User: An aspartate beside an isoleucine, a charge next to a greasy side chain, marks this site on a four helix bundle protein. I have a nanobody design against it.

The target is: MIVCLNLIFTAMNFRFESLDIWKESIDLTNILFDIADLAEEKKKYKFAEQLNGAALSISNNIAEGSGSYSNKDFANFLNISRRSIFECANILHVYEKRRIITEDQRLNLNDKLLELSKKIHFFRKSLIN

The starting nanobody is: EVQLAESGGGLVEPGGSLRLSCAASGRTDDILTMGWGRQAPGKQRELVATIGAVGKARYVDSVKGRFTISRDNAKNTVYLQMNSLKPEDTAVYYCNAYSFSTSSSSLGSWGQGTQVTVSS

Structure prediction before any mutation:
Amino acid sequence: MIVCLNLIFTAMNFRFESLDIWKESIDLTNILFDIADLAEEKKKYKFAEQLNGAALSISNNIAEGSGSYSNKDFANFLNISRRSIFECANILHVYEKRRIITEDQRLNLNDKLLELSKKIHFFRKSLIN
Amino acid sequence: EVQLAESGGGLVEPGGSLRLSCAASGRTDDILTMGWGRQAPGKQRELVATIGAVGKARYVDSVKGRFTISRDNAKNTVYLQMNSLKPEDTAVYYCNAYSFSTSSSSLGSWGQGTQVTVSS
């Protein structure tokens, strides 16, 4: 019994854990959390909260969608994940206007967001042909 | 570019302590996040602790309460105080830094690594 339970725990990998888009989304989400901390340091708590929420939604929707029984449902979650990337991009424009980040910093983050968005798009296409 | 130099690794008995240091040099003006990753034999490298520019630290669960990350922004140096070391902490420890001046295809720079071995 214990050996079987150990095999179950060691063999239990969620589908999303092997997805490159999920791994990359976690890395990007953590970068965006560090950006939100810049807003929090300036006591702009609502701006920090909004960016944290949008950033976390990127990886949450990939992970949740990977649990779908159908590729169509998974593809719908991937589209929601992509829309959360667009939301992050919009929030970062506000961060620049409020001088939380510079234009060059926003452009660097924009490139990372666009790169992940493209990977999610191509993965979604592969699910629905 | 950012260059990272780790030090402080070594051999220590279980329950012992080590302090790792990492100095960043080169283009350090826009470093946002510094951290430590580790790679055990046969495993992929994993982030262990990170610390942002404002001093907010994050840890993986396996090291919470035992490891403390800290950062000296004036020296562009990050430290990892490792207490209550266990054999499963045995790994090569790599310094990590993310800078806005890095290319968009990179999520950070890594150092050369320092070996930490916990064994009786």
């Amino acid at each position: 019994m214990i050996v079987c339970l150990n095999l179950i725990f060691t063999a239990m990998n969620f589908r999303f854990e092997s997805l490159d888009i999920w791994k990359e989304s976690i890395d990007l989400t953590n970068i965006l959390f560090d950006i939100a901390d810049l807003a929090e340091e300036k006591k702009k708590y609502k701006f920090a909260e909004q960016l944290n929420g949008a950033a976390l939604s990127i990886s949450n929707n990939i992970a949740e969608g990977s649990g779908s029984y159908s590729n169509k449902d998974f593809a719908n979650f991937l589209n929601i994940s992509r829309r959360s990337i667009f939301e992050c991009a919009n929030i970062l424009h506000v961060y620049e206007k409020r001088r939380i980040i510079t234009e060059d910093q926003r452009l660097n983050l924009n490139d990372k967001l666009l790169e992940l968005s493209k990977k999610i798009h191509f993965f979604r296409k592969s699910l629905i042909n | 570019e950012v260059q990272l130099a780790e030090s402080g690794g070594g051999l220590v008995e279980p329950g012992g302590s080590l302090r790792l240091s990492c100095a960043a040099s080169g283009r350090t003006d826009d470093i946002l996040t510094m951290g430590w990753g580790r790679q055990a034999p046969g495993k992929q490298r994993e982030l262990v602790a990170t610390i942002g520019a404002v001093g907010k630290a994050r840890y993986v669960d396996s090291v919470k309460g035992r490891f403390t990350i800290s950062r000296d922004n004036a020296k562009n140096t990050v430290y990892l105080q490792m207490n209550s070391l266990k054999p499963e902490d045995t790994a090569v420890y790599y310094c990590n830094a993310y800078s806005f001046s890095t290319s968009s295809s990179s999520l950070g720079s890594w150092g050369q690594g320092t070996q930490v071995t916990v064994s009786s």

How do they meet?

Expert: All structures and binding effects here are computed, not measured. Numbering is sequential along each chain, without an antibody scheme. The aspartate is the target's Asp34, which hydrogen-bonds to the binder's Thr33 in CDR1. CDR2 reaches the target's acidic Asp37, Glu40 and Glu41, while CDR3 covers its Ile31, Ile35, Leu109 and Lys112.

User: Does the L32F, L107V mutant lose affinity for the target?

Expert: No, it is predicted to gain affinity, and becomes the running best. In CDR1, Phe32 keeps leucine's contacts with the target's Asp34 and Ile35 and adds Leu38. In CDR3, Val107 retains the target's Asp27 but gives up Ile31 and Lys112. The pose shifts, and the binder's Ser106 loses a backbone hydrogen bond to Lys112. The ring may cover the hydrophobic patch better, though either replacement could be responsible.

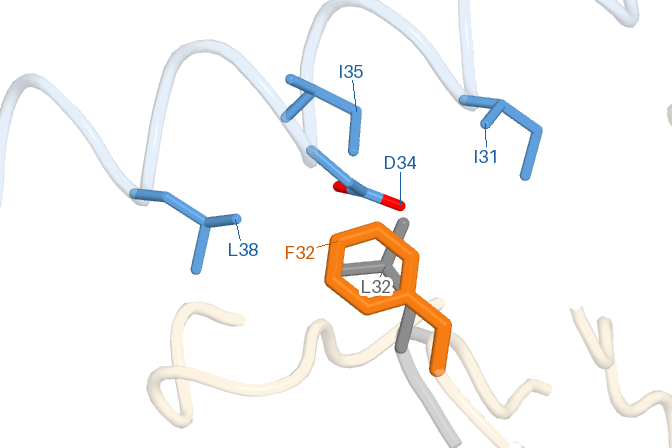
L32F near the target's Ile31, Asp34, Ile35 and Leu38, with the old side chain gray, the new one orange and target residues blue. Only one of the repeated predictions is pictured each time, with dashes for its possible hydrogen bonds; the text goes by what most predictions agree on, which may be fewer bonds.

User: How should K56R with S103D rank against the running best?

Expert: Far below it in predicted binding, with no reliable pose. The binder's Lys56 forms salt bridges with the target's Asp37 and Glu40, and its Ser103 makes a backbone hydrogen bond to Lys112. Arginine preserves the positive charge, so the new acid in CDR3 is the likelier culprit, but this pair cannot settle that.

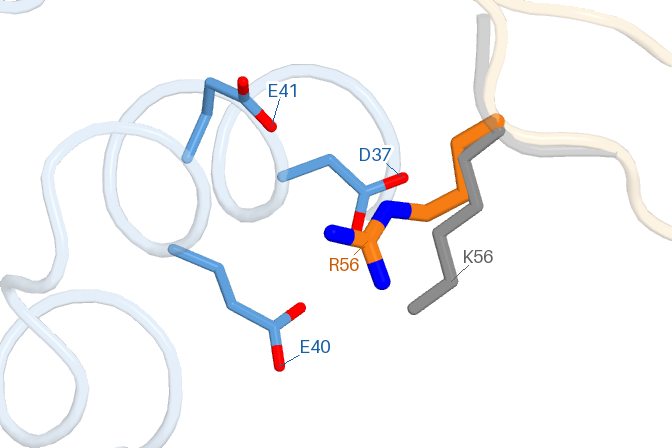
K56R laid onto the earlier design's pose, with the target's Asp37, Glu40 and Glu41.

User: I'm deciding whether to order F32L with V107N. Does it bind better or worse?

Expert: Far worse, by prediction, and it finds no convincing placement. The replacements remove the ring lying against the target's Asp34, Ile35 and Leu38, and put a polar amide where valine meets Asp27. Reduced hydrophobic packing at either position could explain it.

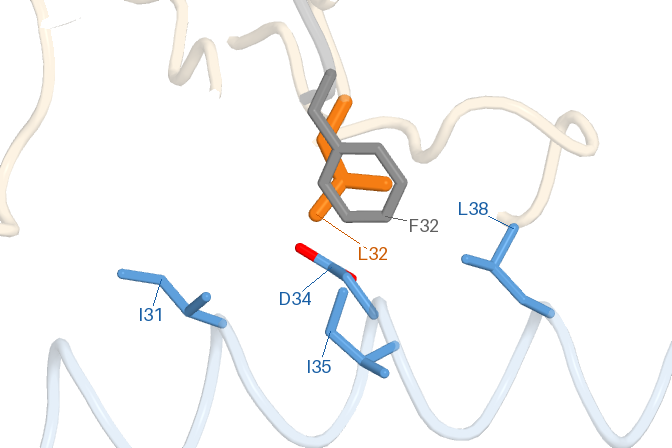
F32L beside the target's Ile31, Asp34, Ile35 and Leu38.

User: Is binding enhanced by G52I with V107L?

Expert: No, predicted binding is greatly diminished, and the pose becomes uncertain. Gly52 in CDR2 only grazes the target's Asp34, and a branched side chain may not fit there. Leu107, replacing the valine against Asp27, is already accommodated in the starting design, so suspicion falls mainly on isoleucine.

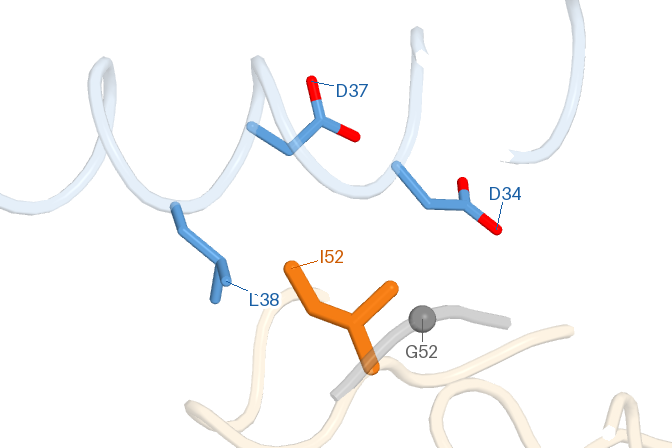
G52I near the target's Asp34, Asp37 and Leu38.

User: Does the Y98D mutant hold the target more tightly?

Expert: Seemingly not; its modelled grip loosens sharply, leaving no dependable pose. Tyr98 in CDR3 rests against the target's Ile31 and Lys112 and hydrogen-bonds to Asn108. Aspartate probably lacks the reach and nonpolar surface to do both jobs.

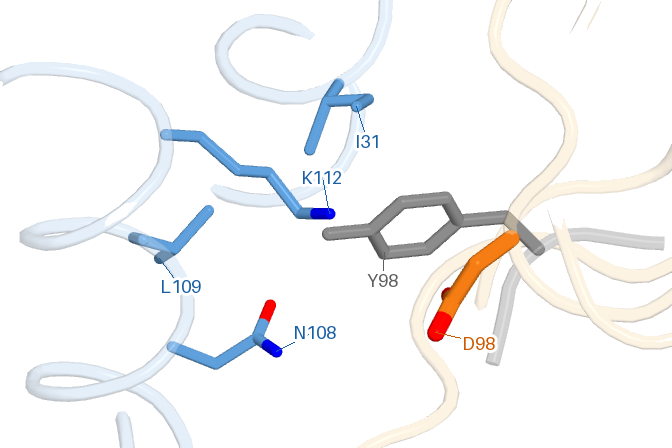
Y98D with the target's Ile31, Asn108, Leu109 and Lys112.

User: Does F32Y with S106E compromise recognition?

Expert: Yes, severely in the prediction, which cannot place the binder with confidence. Tyrosine adds a hydroxyl to the ring against the target's Asp34, Ile35 and Leu38, while glutamate brings negative charge where the binder's Ser106 touches the target's Asp27. A buried hydroxyl or repulsion between acids could each be costly.

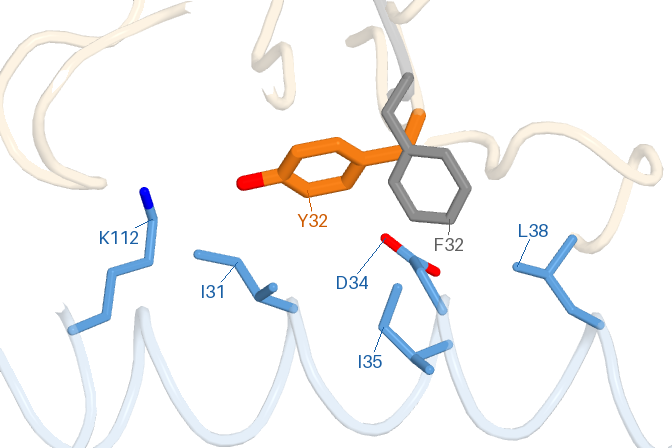
F32Y among the target's Ile31, Asp34, Ile35, Leu38 and Lys112.

User: Does the K56R, T102D mutant lose affinity?

Expert: No, its predicted affinity rises greatly, making it the running best. Arg56 keeps lysine's salt bridges to the target's Asp37 and Glu40. In CDR3, Thr102 has no consistent contact, whereas Asp102 makes a backbone hydrogen bond to the target's Asn108. The pose shifts: the binder's Phe32 and Thr33 now reach Ile31, and its Ser104 backbone bonds to Lys112. The gain may come from this reseating. Arginine is evidently tolerable, which further implicates S103D in the earlier pair.

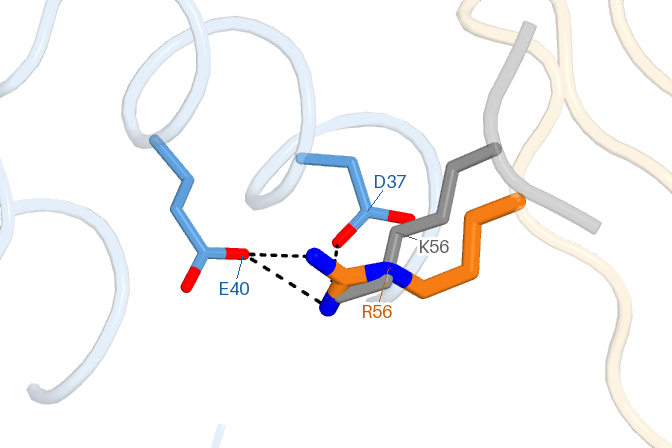
K56R facing the target's Asp37 and Glu40.

User: Where does G52K with Y98M rank against the running best?

Expert: Far below, as computed, with no trustworthy pose. Lysine could in principle pair with the target's Asp34, but may be too bulky for the glycine's place. Methionine lacks the ring that meets Ile31 and Lys112 and the hydroxyl suited to bonding with Asn108. Either replacement might suffice.

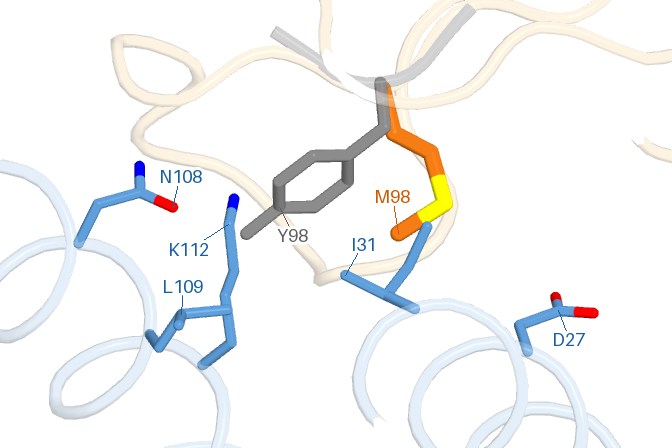
Y98M laid onto the earlier design's pose, with the target's Asp27, Ile31, Asn108, Leu109 and Lys112.

User: Would S106N be a better or worse one to order?

Expert: Worse; predicted binding drops. Serine and asparagine make the same backbone hydrogen bond to the target's Lys112, so the contacts don't explain the loss.

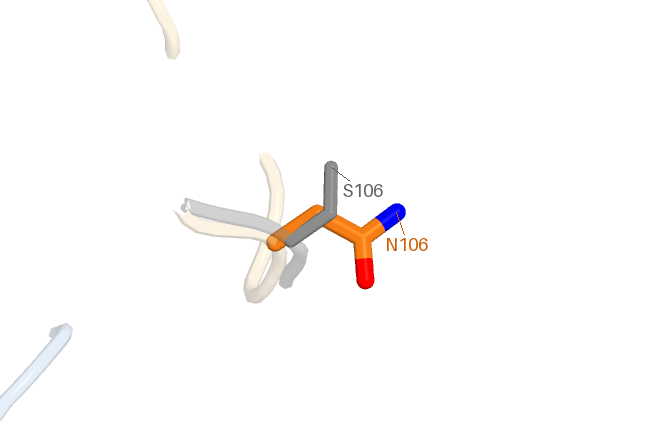
S106N, with no target residue close enough to be drawn.

User: Is binding enhanced by A53K?

Expert: Yes, it is predicted to be enhanced, and this mutant becomes the running best. Neither alanine nor lysine at this CDR2 position touches the target consistently. The binder's Ser106 even loses its backbone bond to Lys112, and Val107 a contact with the target's Leu28. The contacts offer no explanation, though extra positive charge may suit the acidic helix at a distance.

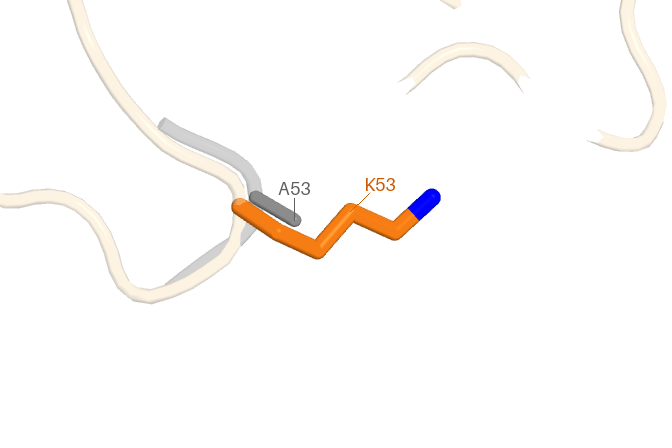
A53K, with no target residue near enough to be drawn.

User: Does S106L hold on more tightly?

Expert: Seemingly not; the computed grip loosens. Ser106 only brushes the target's Asp27, Ile31 and Lys112, whereas leucine lies against Glu24, Lys112, Glu115 and Leu116, and the binder's Ser105 gains a backbone bond to Lys112. More contact need not help. These mostly charged neighbours may suit leucine poorly, but polar asparagine also fares worse, so size could be the shared problem.

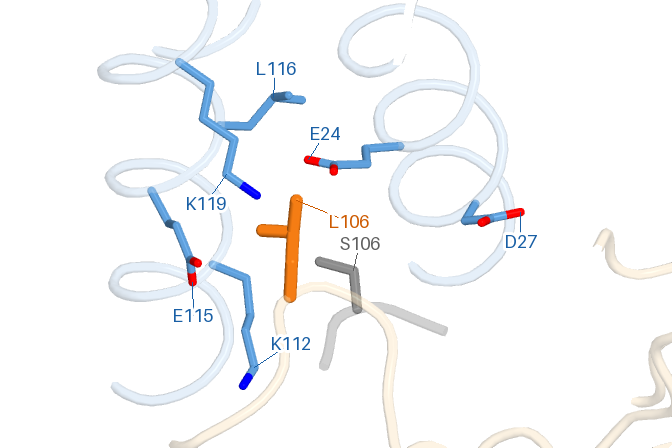
S106L with the target's Glu24, Asp27, Lys112, Glu115, Leu116 and Lys119.

User: Does S105D with S106G compromise recognition?

Expert: Yes, predicted recognition suffers badly. Position 105 loses its faint contact with the target's Lys112, and Gly106 merely skims the target's Asp104. The pose shifts, and the binder's Phe32 loses Ile31, its Thr50 a hydrogen bond to Asn30, and its Val54 a contact with Asp37. Altering this CDR3 stretch seems to unseat the other loops too.

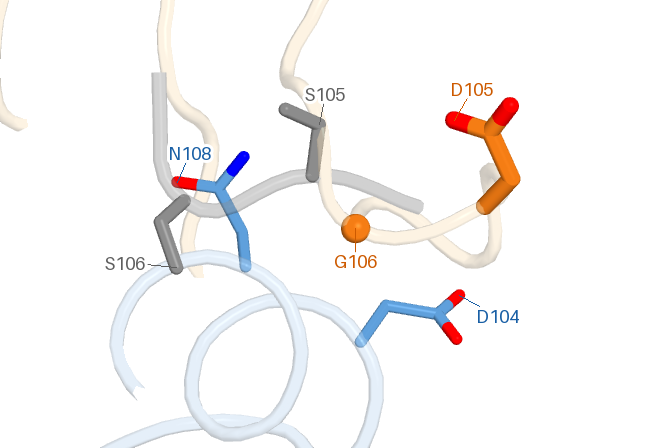
S106G and S105D, with the old binder laid onto the new pose and the target's Asp104 and Asn108 drawn.

User: Does the Y98Q mutant lose affinity?

Expert: Yes, a great deal is predicted to be lost, along with any credible pose. Tyr98 lies on the target's Ile31 and bonds to Asn108. Glutamine can form hydrogen bonds but has no ring, a lack it shares with aspartate and methionine, which suggests that the aromatic shape matters.

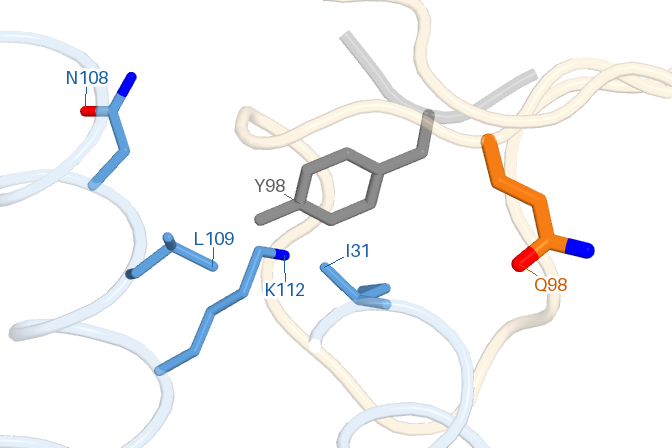
Y98Q near the target's Ile31, Asn108, Leu109 and Lys112.

User: How should F32L with S106N be ranked?

Expert: Far below the running best in predicted binding. Leu32 keeps the target's Asp34, Ile35 and Leu38 but misses Ile31. The binder's Thr33 also loses Ile31, and Thr50 its bond to Asn30. Bonds from Asn106 and the Ser105 backbone to the target's Lys112, and a contact from Lys53 to Leu38, don't compensate. S106N alone costs less on an earlier design, so losing the ring probably adds to the damage.

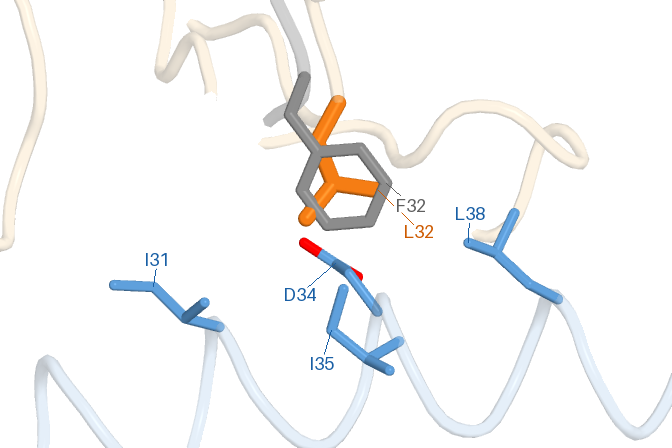
F32L against the target's Ile31, Asp34, Ile35 and Leu38.

User: If I order R56K, should I expect better or worse binding?

Expert: Neither; it is predicted to be about the same, and the running best keeps arginine. Lysine retains the salt bridge to the target's Asp37 but loses the one to Glu40, which thus seems dispensable. This also suggests that T102D supplies much of the gain in the K56R, T102D pair.

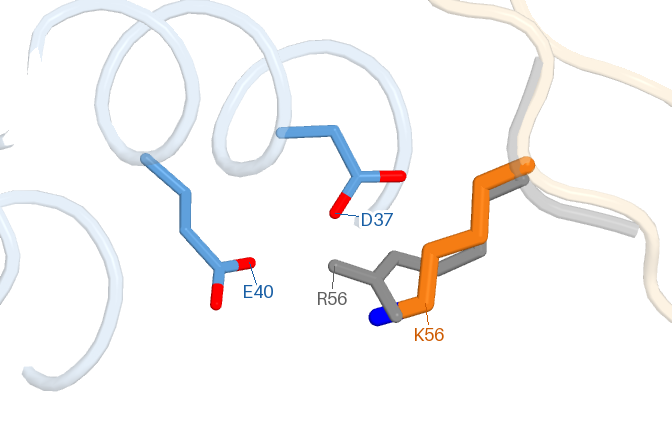
R56K beside the target's Asp37 and Glu40.

User: Is binding enhanced by F100M?

Expert: No, it is sharply diminished in the prediction. Phe100 in CDR3 sits against the target's Ile35, Gln105, Asn108 and Leu109. Methionine keeps Gln105, Leu109 and the backbone bond to Asn108, but no longer packs against Ile35 or Asn108, and the binder's Phe32 loses Ile31. A flexible chain apparently bridges these helices less well than a broad ring.

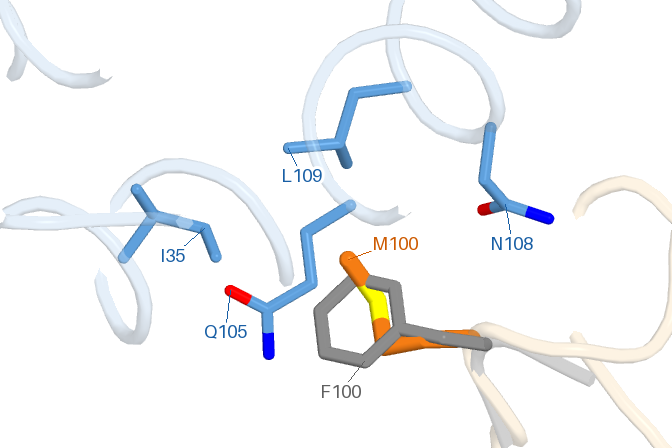
F100M with the target's Ile35, Gln105, Asn108 and Leu109.

User: Which design is best overall, and what does this target want?

Expert: The best carries L32F, A53K, K56R, T102D and L107V, and is predicted to bind far better than the start, in a confidently modelled complex.

Its sequence is: EVQLAESGGGLVEPGGSLRLSCAASGRTDDIFTMGWGRQAPGKQRELVATIGKVGRARYVDSVKGRFTISRDNAKNTVYLQMNSLKPEDTAVYYCNAYSFSDSSSSVGSWGQGTQVTVSS

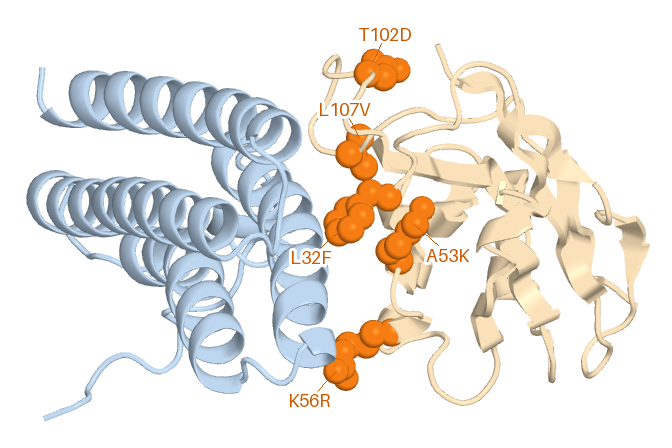
The whole final complex, with the target pale blue, the binder pale orange and side chains that differ from the start as orange spheres.

The predictions favor aromatic side chains over the target's hydrophobic patch: the binder's Phe32 across Ile31, Ile35 and Leu38, Tyr98 on Ile31 with a bond to Asn108, and Phe100 between Ile35 and Leu109. The evidence is most direct for the latter two.

They also favor positive charge in CDR2, with arginine or lysine at 56 facing the target's Asp37 and lysine at 53. The binder's Arg58 pairs with Asp34 and Asp37, and its Thr33 and Thr50 bond to Asp34 and Asn30, though these three go unvaried. Asp102 and Val107 belong to improved mutants, but neither is tested alone.

Avoid removing the rings or enlarging the binder's Ser106. Bulk at its Gly52 and acids at 103, 105 or 106 also look unfavorable, although each appears only alongside another replacement.